# Substitutions in a nanobody designed against a WYL domain-containing protein

The target was a WYL domain-containing protein from Pseudomonadota.

Target sequence: MWMDTACDALAQGKVLELQYSGYSRCVEVHAVGISTKGNLVMRVWQIRGGSVSGEAVGWKLMNTDDASGAVILDEGSQAPRPGYKPGDRGMSSIRAEL

Starting nanobody, numbered sequentially along the chain: EVQLVESGGGVVQPGGSLRLSCAASGFTISEVAMYWYRQAAGIERELIATIFRRGFLYYVDSVKGRFTISRDNSENTMYLQMNSLRAEDTGLYYCARRDYGPPGSYYWGQGTLVTVSS

The two are predicted to dock like this:
Amino acid sequence: MWMDTACDALAQGKVLELQYSGYSRCVEVHAVGISTKGNLVMRVWQIRGGSVSGEAVGWKLMNTDDASGAVILDEGSQAPRPGYKPGDRGMSSIRAEL
Amino acid sequence: EVQLVESGGGVVQPGGSLRLSCAASGFTISEVAMYWYRQAAGIERELIATIFRRGFLYYVDSVKGRFTISRDNSENTMYLQMNSLRAEDTGLYYCARRDYGPPGSYYWGQGTLVTVSS
Repeated sequence: MWMDTACDALAQGKVLELQYSGYSRCVEVHAVGISTKGNLVMRVWQIRGGSVSGEAVGWKLMNTDDASGAVILDEGSQAPRPGYKPGDRGMSSIRAEL
Repeated sequence: EVQLVESGGGVVQPGGSLRLSCAASGFTISEVAMYWYRQAAGIERELIATIFRRGFLYYVDSVKGRFTISRDNSENTMYLQMNSLRAEDTGLYYCARRDYGPPGSYYWGQGTLVTVSS
């Protein structure tokens, strides 16, 4: 279950590795919830990997429907990253957040 | 100043119960994610349970069904109810919250010792 895996990574404070939109990525989960468009999403800080936009590091709002291959790594998450604000405006409902 | 003070540890026989408390000051406990960790001798601290600000609960597999995390917002206190205790639960139990300043940092309590032995 993608949402459960994202919540687990968030709670454990560990990096999540996944395939997203054709790229392998490593991310630090900050919040898990439902977007304003009704999609299951997570707010993450990408620390490495590829990206459609070319921005390999920074804030992303990832739709779990576009994710596959999620693995929780032993690597420690440094979340929350600077600029994180609880109450993500991209989410209509927040299940878990830092 | 953020402070976390654990209490309720003690010696208990296998199968017994204990309730740990984490009294918080310097912040509102319901506005942050709160964590219970434990540390057995010779082992790194391990997460055991989390209560997120919106009430979502997380437990590691080894404590699911036996431990319950909760909070009392009027007392600004978090609890860990530990039932069906086993020898492997022996260790120093810490409450924690994230420090939103430096990345990857936590505020920790001093710990409360739980010993499960015959």

All structures and effects on binding were computed rather than measured.

## Mutant 1: Leu53, Thr98, Asn103

The nanobody received leucine in place of Arg53, threonine in place of Arg98 and asparagine in place of Pro103. On the target, Arg53 had formed a salt bridge with Glu97, the arginines had hydrogen-bonded to the Leu98 and Ala79 backbones, respectively, and Pro103 had touched Gln78. Predicted binding was reduced. No reliable complex emerged, possibly because the shorter side chains could not replace the arginines' bonds.

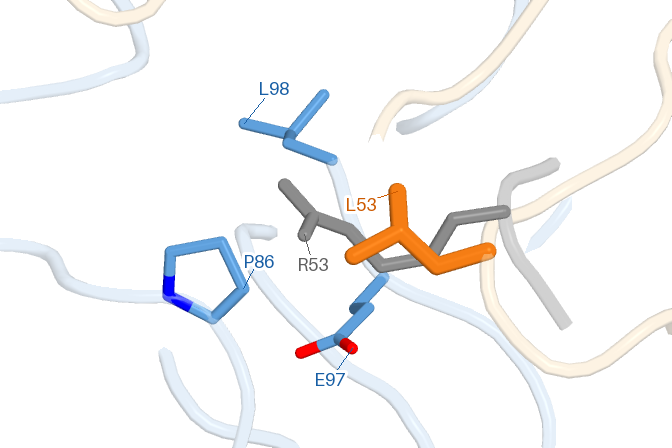
Leucine (orange) in place of Arg53 (gray), with target Pro86, Glu97 and Leu98 (blue). Only one of the repeated predictions is pictured each time, with dashes for its possible hydrogen bonds; the text goes by what most predictions agree on, which may be fewer bonds.

## Mutant 2: Arg58, Ser103, Tyr104

This mutant carried arginine in place of Tyr58, serine in place of Pro103 and tyrosine in place of Gly104. Tyr58 had rested against the target helix at Asp8, Ala11 and Gln12, while the other two had contacted target Gln78. The substitutions reduced predicted binding and left the pose uncertain. Losing the ring against the helix may have contributed.

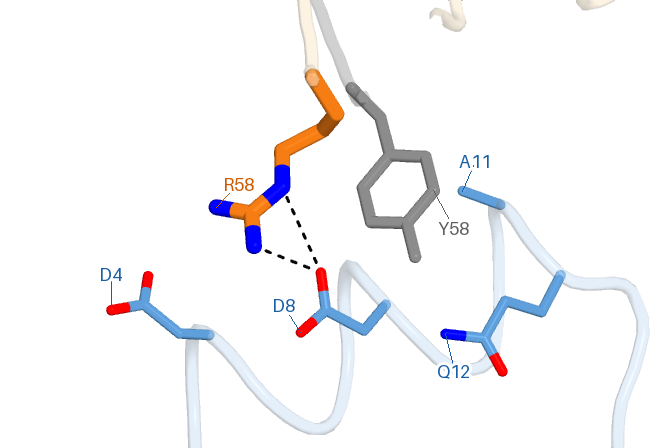
Arginine in place of Tyr58, with target Asp8, Ala11 and Gln12.

## Mutant 3: Met98, Phe100, Tyr104

Methionine in place of Arg98, phenylalanine in place of Tyr100 and tyrosine in place of Gly104 altered CDR3 residues that together had contacted target Gln78, Ala79, Pro80 and Leu98. Predicted binding was reduced. The complex was unresolved, perhaps partly because methionine's side chain cannot donate a hydrogen bond to target Ala79.

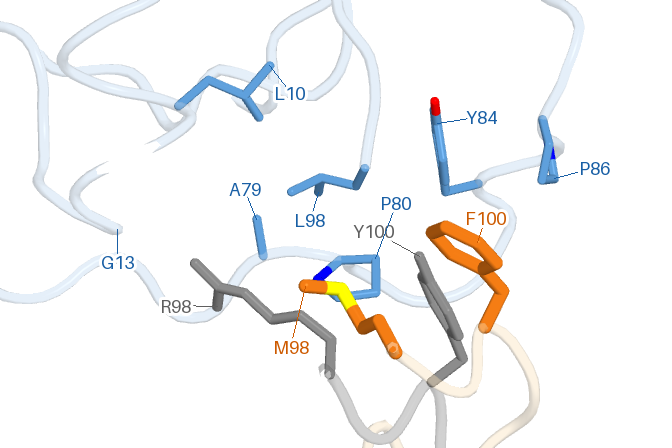
Nanobody substitutions Met98 and Phe100, with target Ala79, Pro80 and Leu98.

## Mutant 4: Val58, Met100

Valine in place of Tyr58 and methionine in place of Tyr100 removed rings that had lain against the target helix and target Pro80, respectively. Reduced predicted binding followed. No dependable pose was found, suggesting that one or both rings supported this interface.

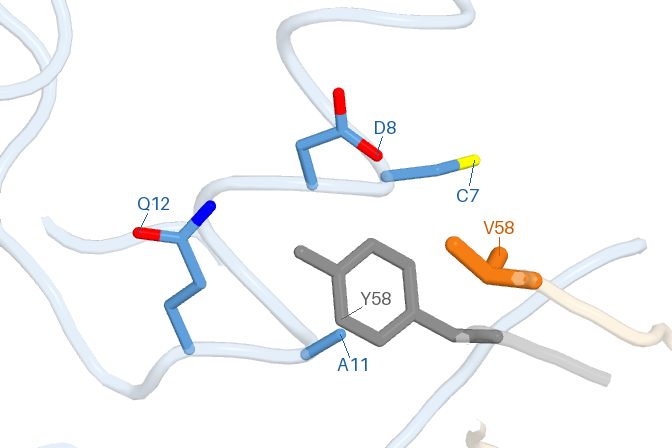
Valine in place of Tyr58, with target Asp8, Ala11 and Gln12.

## Mutant 5: Val29, Lys98

Valine in place of Ile29 accompanied lysine in place of Arg98. Ile29 had made no persistent contact, whereas Arg98 had engaged target Ala79 and Pro80. Predicted binding improved, and this mutant became the parent sequence. Lys98 kept both interactions and also touched target Leu98, while Val29 stayed off the interface. Elsewhere, nanobody Phe56 gained contact with target Ala96, and nanobody Tyr58 lost contact with target Asp8. The slimmer cation may have fitted better, although neither substitution was tested alone.

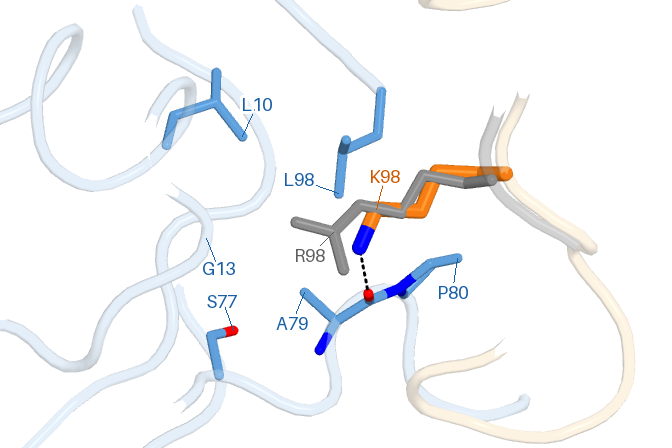
Lysine in place of Arg98, with target Ala79, Pro80 and Leu98.

## Mutant 6: Val56, Val104

Valine was introduced in place of both Phe56, which had touched target Cys7, Arg95 and Ala96, and Gly104, which had shared a backbone hydrogen bond with target Gln78. Predicted binding was greatly reduced. The nanobody could not be placed reliably; valine was perhaps too small at 56 or too restrictive at 104.

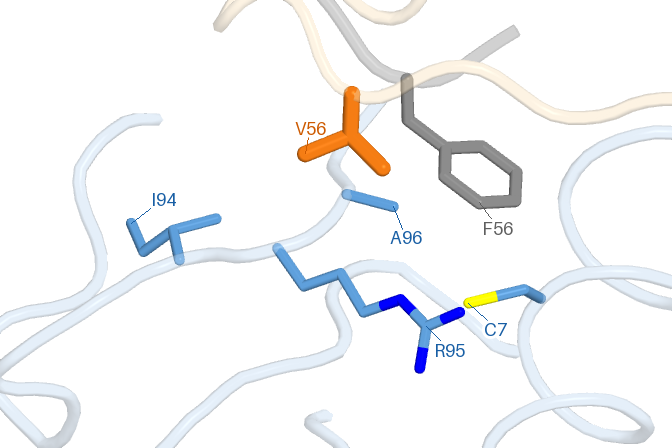
Valine in place of Phe56, with target Cys7, Arg95 and Ala96.

## Mutant 7: Met52, Arg100

The substitutions were methionine in place of Phe52, which had touched target Leu10 and Ala11, and arginine in place of Tyr100, which had touched target Pro80, Tyr84 and Leu98. Together they improved predicted binding and entered the parent sequence. Met52 kept the helix contacts and reached target Leu98, whereas Arg100 found no lasting partner. Nanobody Thr50 gained a hydrogen bond to the target Ala11 backbone, although nanobody Arg53 lost its bond to target Leu98. A flexible side chain at 52 may have let the helix settle closer.

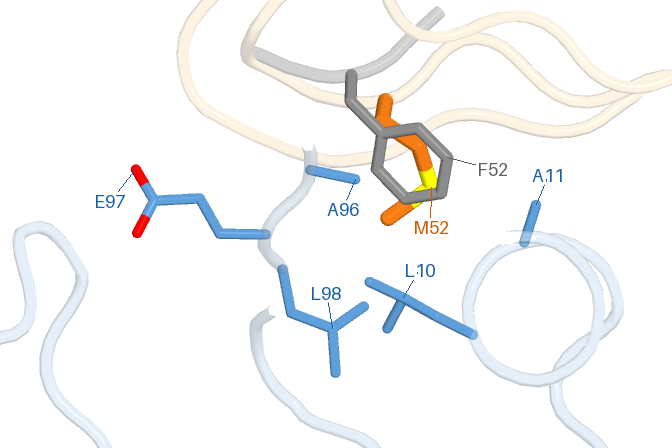
Methionine in place of Phe52, with target Leu10, Ala11 and Leu98.

## Mutant 8: Lys52, Leu56

Lysine in place of Met52 and leucine in place of Phe56 changed residues that together had covered target Cys7, Leu10, Ala11, Ala96 and Leu98. Predicted binding was sharply reduced. No convincing pose remained, plausibly because this nonpolar patch disfavored a buried charge or needed the ring.

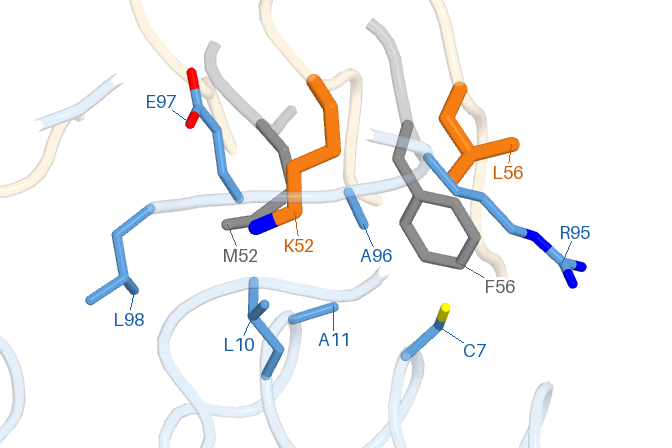
Nanobody substitutions Lys52 and Leu56, with target Cys7, Leu10 and Ala11.

## Mutant 9: Tyr53, Tyr56

Tyrosine stood in place of both Arg53, which had paired with target Glu97, and Phe56, which had touched target Cys7, Ala11 and Ala96. The result was greatly reduced predicted binding. Tyr56 retained those contacts and added a hydrogen bond to target Asp8. Tyr53 lay against target Pro86 and Glu97 but lacked the salt bridge and the contact with target Leu98, losses that probably outweighed any gain.

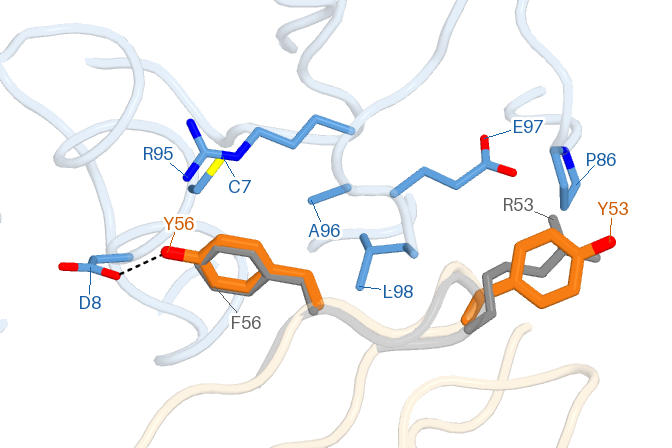
Nanobody substitutions Tyr53 and Tyr56, with target Asp8, Pro86 and Glu97.

## Mutant 10: Trp53, Ser56

Tryptophan in place of Arg53 and serine in place of Phe56 removed a charged partner of target Glu97 and the ring over target Cys7. Predicted binding was strongly reduced. The pose became uncertain, and either loss could have been responsible.

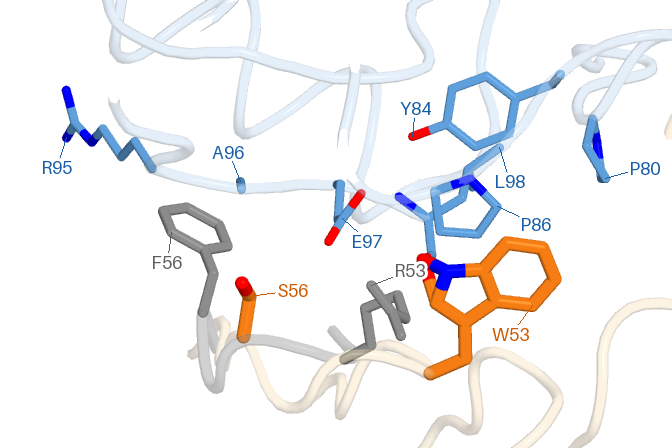
Nanobody substitutions Trp53 and Ser56, with target Pro86, Ala96 and Glu97.

## Mutant 11: Ile53, Thr58

Isoleucine in place of Arg53 was combined with threonine in place of Tyr58. The original residues had bonded to target Glu97 and Gln12, respectively. This pair greatly reduced predicted binding. No reliable arrangement was found, perhaps because short, branched side chains could not reach those partners.

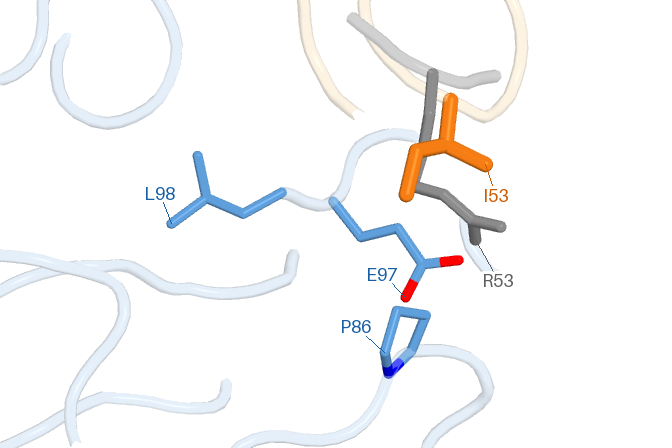
Isoleucine in place of Arg53, with target Pro86, Glu97 and Leu98.

## Mutant 12: Gln52, Leu103

The mutant had glutamine in place of Met52, which had contacted target Leu10, Ala11 and Leu98, and leucine in place of Pro103, which had contacted target Gln78. Predicted binding was markedly reduced, with no well-defined complex. An amide may have suited the nonpolar patch poorly, or CDR3 may have needed proline's rigidity.

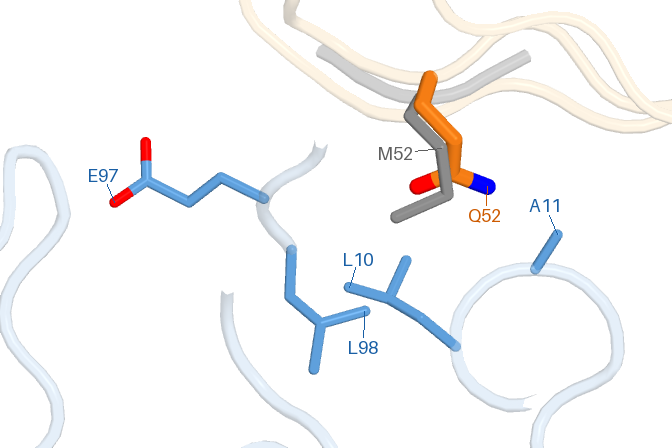
Glutamine in place of Met52, with target Leu10, Ala11 and Leu98.

## Mutant 13: Lys53, Ile56, His58

Lysine in place of Arg53, isoleucine in place of Phe56 and histidine in place of Tyr58 altered the CDR2 surface that had met target Glu97, Ala96 and the helix. Predicted binding was greatly reduced. The pose was unresolved despite the conserved charge at 53, suggesting that side-chain shape also mattered across this surface.

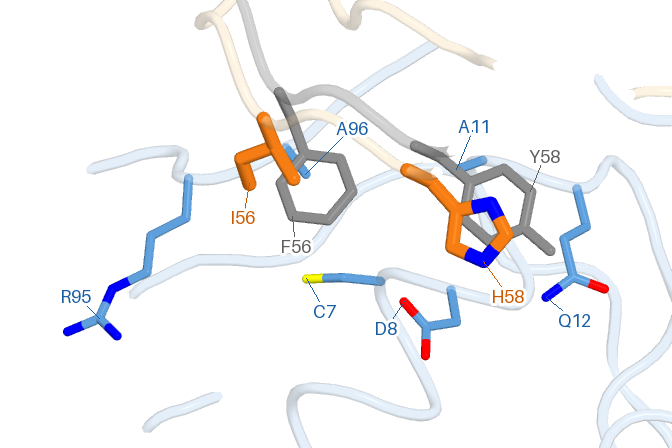
Nanobody substitutions Ile56 and His58, with target Cys7, Gln12 and Ala96.

## Mutant 14: Glu56, Arg58

Glutamate in place of Phe56 and arginine in place of Tyr58 put charges where both rings had touched target Ala11. The substitutions severely reduced predicted binding. No trustworthy pose emerged, consistent with lost aromatic packing and the cost of burying charge.

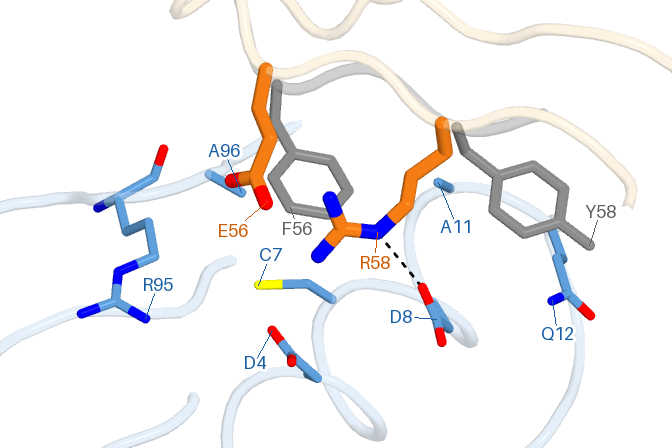
Nanobody substitutions Glu56 and Arg58, with target Cys7, Asp8 and Ala11.

## Mutant 15: Trp52, Gln103

Tryptophan in place of Met52 and glutamine in place of Pro103 changed residues that had adjoined target Leu10 and Gln78, respectively. Predicted binding was greatly reduced, and the nanobody's placement was unclear. The indole may have crowded the helix, although losing proline could also have mattered.

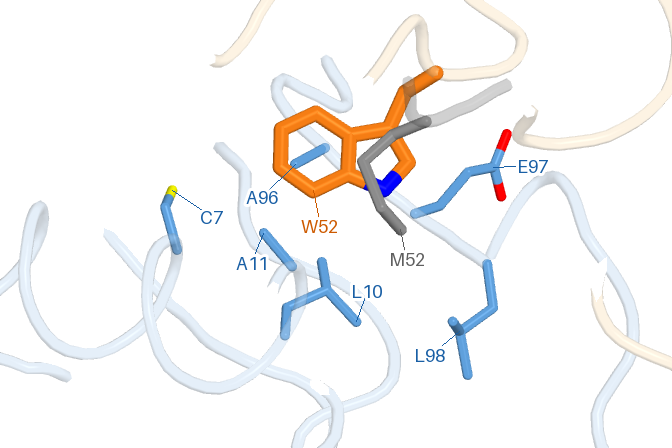
Tryptophan in place of Met52, with target Leu10, Ala11 and Leu98.

## Mutant 16: Leu52, Tyr100, Asp101

This mutant combined leucine in place of Met52, tyrosine in place of Arg100 and aspartate in place of Gly101. Only Met52 had consistently touched the target, at Leu10, Ala11 and Leu98. Predicted binding improved, making this the parent sequence. Leu52 held the helix contacts, the restored Tyr100 met target Pro80, and Asp101 had no regular partner. Nanobody Arg53 regained its hydrogen bond to the target Leu98 backbone, and nanobody Pro103 reached target Pro82. The gain may have come from combining aliphatic packing at 52 with a ring at 100.

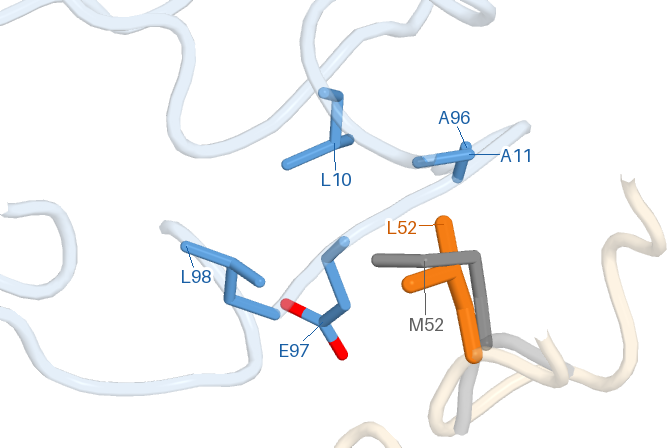
Leucine in place of Met52, with target Leu10, Ala11 and Leu98.

## Mutant 17: Trp53, Asn54, Arg58

The substitutions were tryptophan in place of Arg53, asparagine in place of Arg54 and arginine in place of Tyr58. Both original arginines had contacted target Glu97, Arg54 through a salt bridge, and Tyr58 had hydrogen-bonded to target Gln12. Predicted binding was sharply reduced. No credible complex was obtained, possibly in part because target Glu97 lost its cationic neighbors.

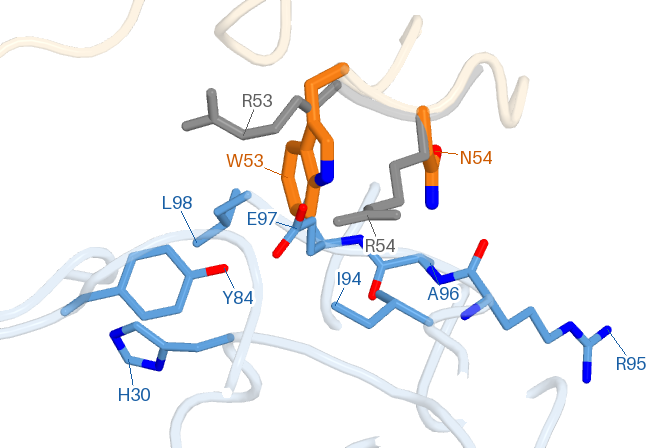
Nanobody substitutions Trp53 and Asn54 overlaid on the parent pose, with target Ile94 and Glu97.

## Mutant 18: Phe52, Arg98, Arg100

Phenylalanine in place of Leu52 accompanied arginine in place of both Lys98 and Tyr100. Leu52 had touched the target helix, Lys98 had bonded to the target Ser77 and Ala79 backbones, and Tyr100 had touched target Pro80. Predicted binding was greatly reduced, although each incoming residue had appeared in an earlier parent. Phe52 still met the helix, but nanobody Thr50 lost its hold on target Ala11. Arg98 bonded only to target Ala79, and neither arginine packed against target Pro80. These losses probably accumulated.

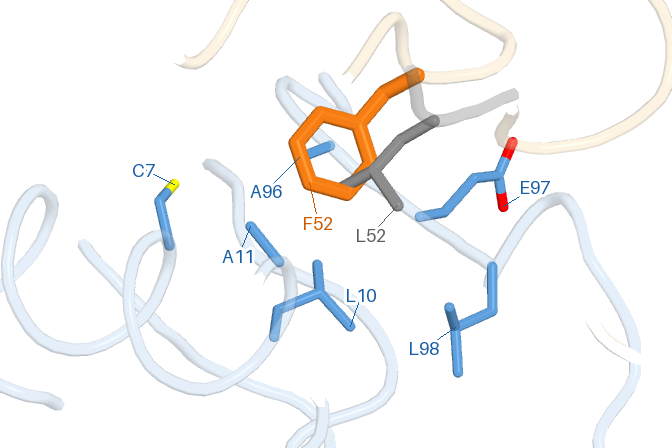
Phenylalanine in place of Leu52, with target Leu10, Ala11 and Ala96.

## Mutant 19: Glu53, Tyr56

Glutamate stood in place of Arg53, which had contacted target Pro86, Glu97 and Leu98, and tyrosine in place of Phe56, which had covered target Cys7, Ala11 and Ala96. Predicted binding was reduced. Tyr56 kept that packing and hydrogen-bonded to target Asp8. Glu53 shared a backbone hydrogen bond with target Glu97 but brought like charges together, which was probably unfavorable.

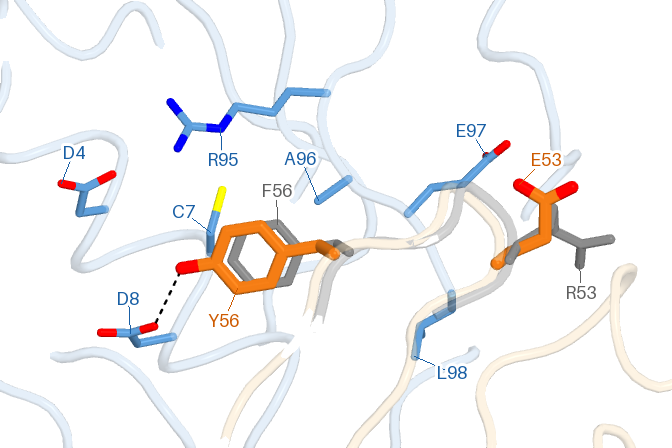
Nanobody substitutions Glu53 and Tyr56, with target Asp8, Ala96 and Glu97.

## Final sequence and target preferences

Mutant 16 was the best design, with greatly improved predicted binding relative to the start and a confidently modelled interface. It carried valine in place of Ile29, leucine in place of Phe52, lysine in place of Arg98 and aspartate in place of Gly101.

Final nanobody: EVQLVESGGGVVQPGGSLRLSCAASGFTVSEVAMYWYRQAAGIERELIATILRRGFLYYVDSVKGRFTISRDNSENTMYLQMNSLRAEDTGLYYCARKDYDPPGSYYWGQGTLVTVSS

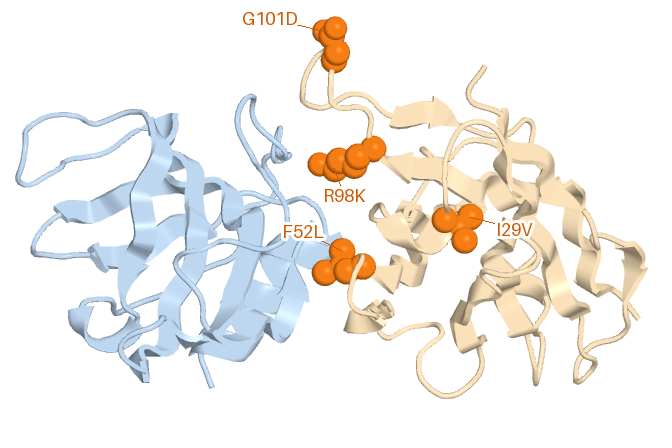
The final complex, with the target pale blue, the nanobody pale orange and side chains differing from the start as orange spheres.

Because substitutions always came in groups, individual preferences remained inferences, and contacts did not explain any contribution from nanobody Val29 or Asp101. In CDR2, the predictions favored a medium-sized nonpolar residue at 52 against target Leu10 and Ala11, with Thr50 bonding to the helix backbone and the rings of Phe56 and Tyr58 alongside. They also favored arginines at 53 and 54 around target Glu97. In CDR3, they favored Lys98 for bonding to the target backbone, Tyr100 against target Pro80, and Pro103 and Gly104 beside target Gln78.

The predictions argued against combinations that put polar or bulky residues at 52, removed the rings at 56 or 58, replaced the CDR2 arginines, or altered the proline–glycine pair in CDR3.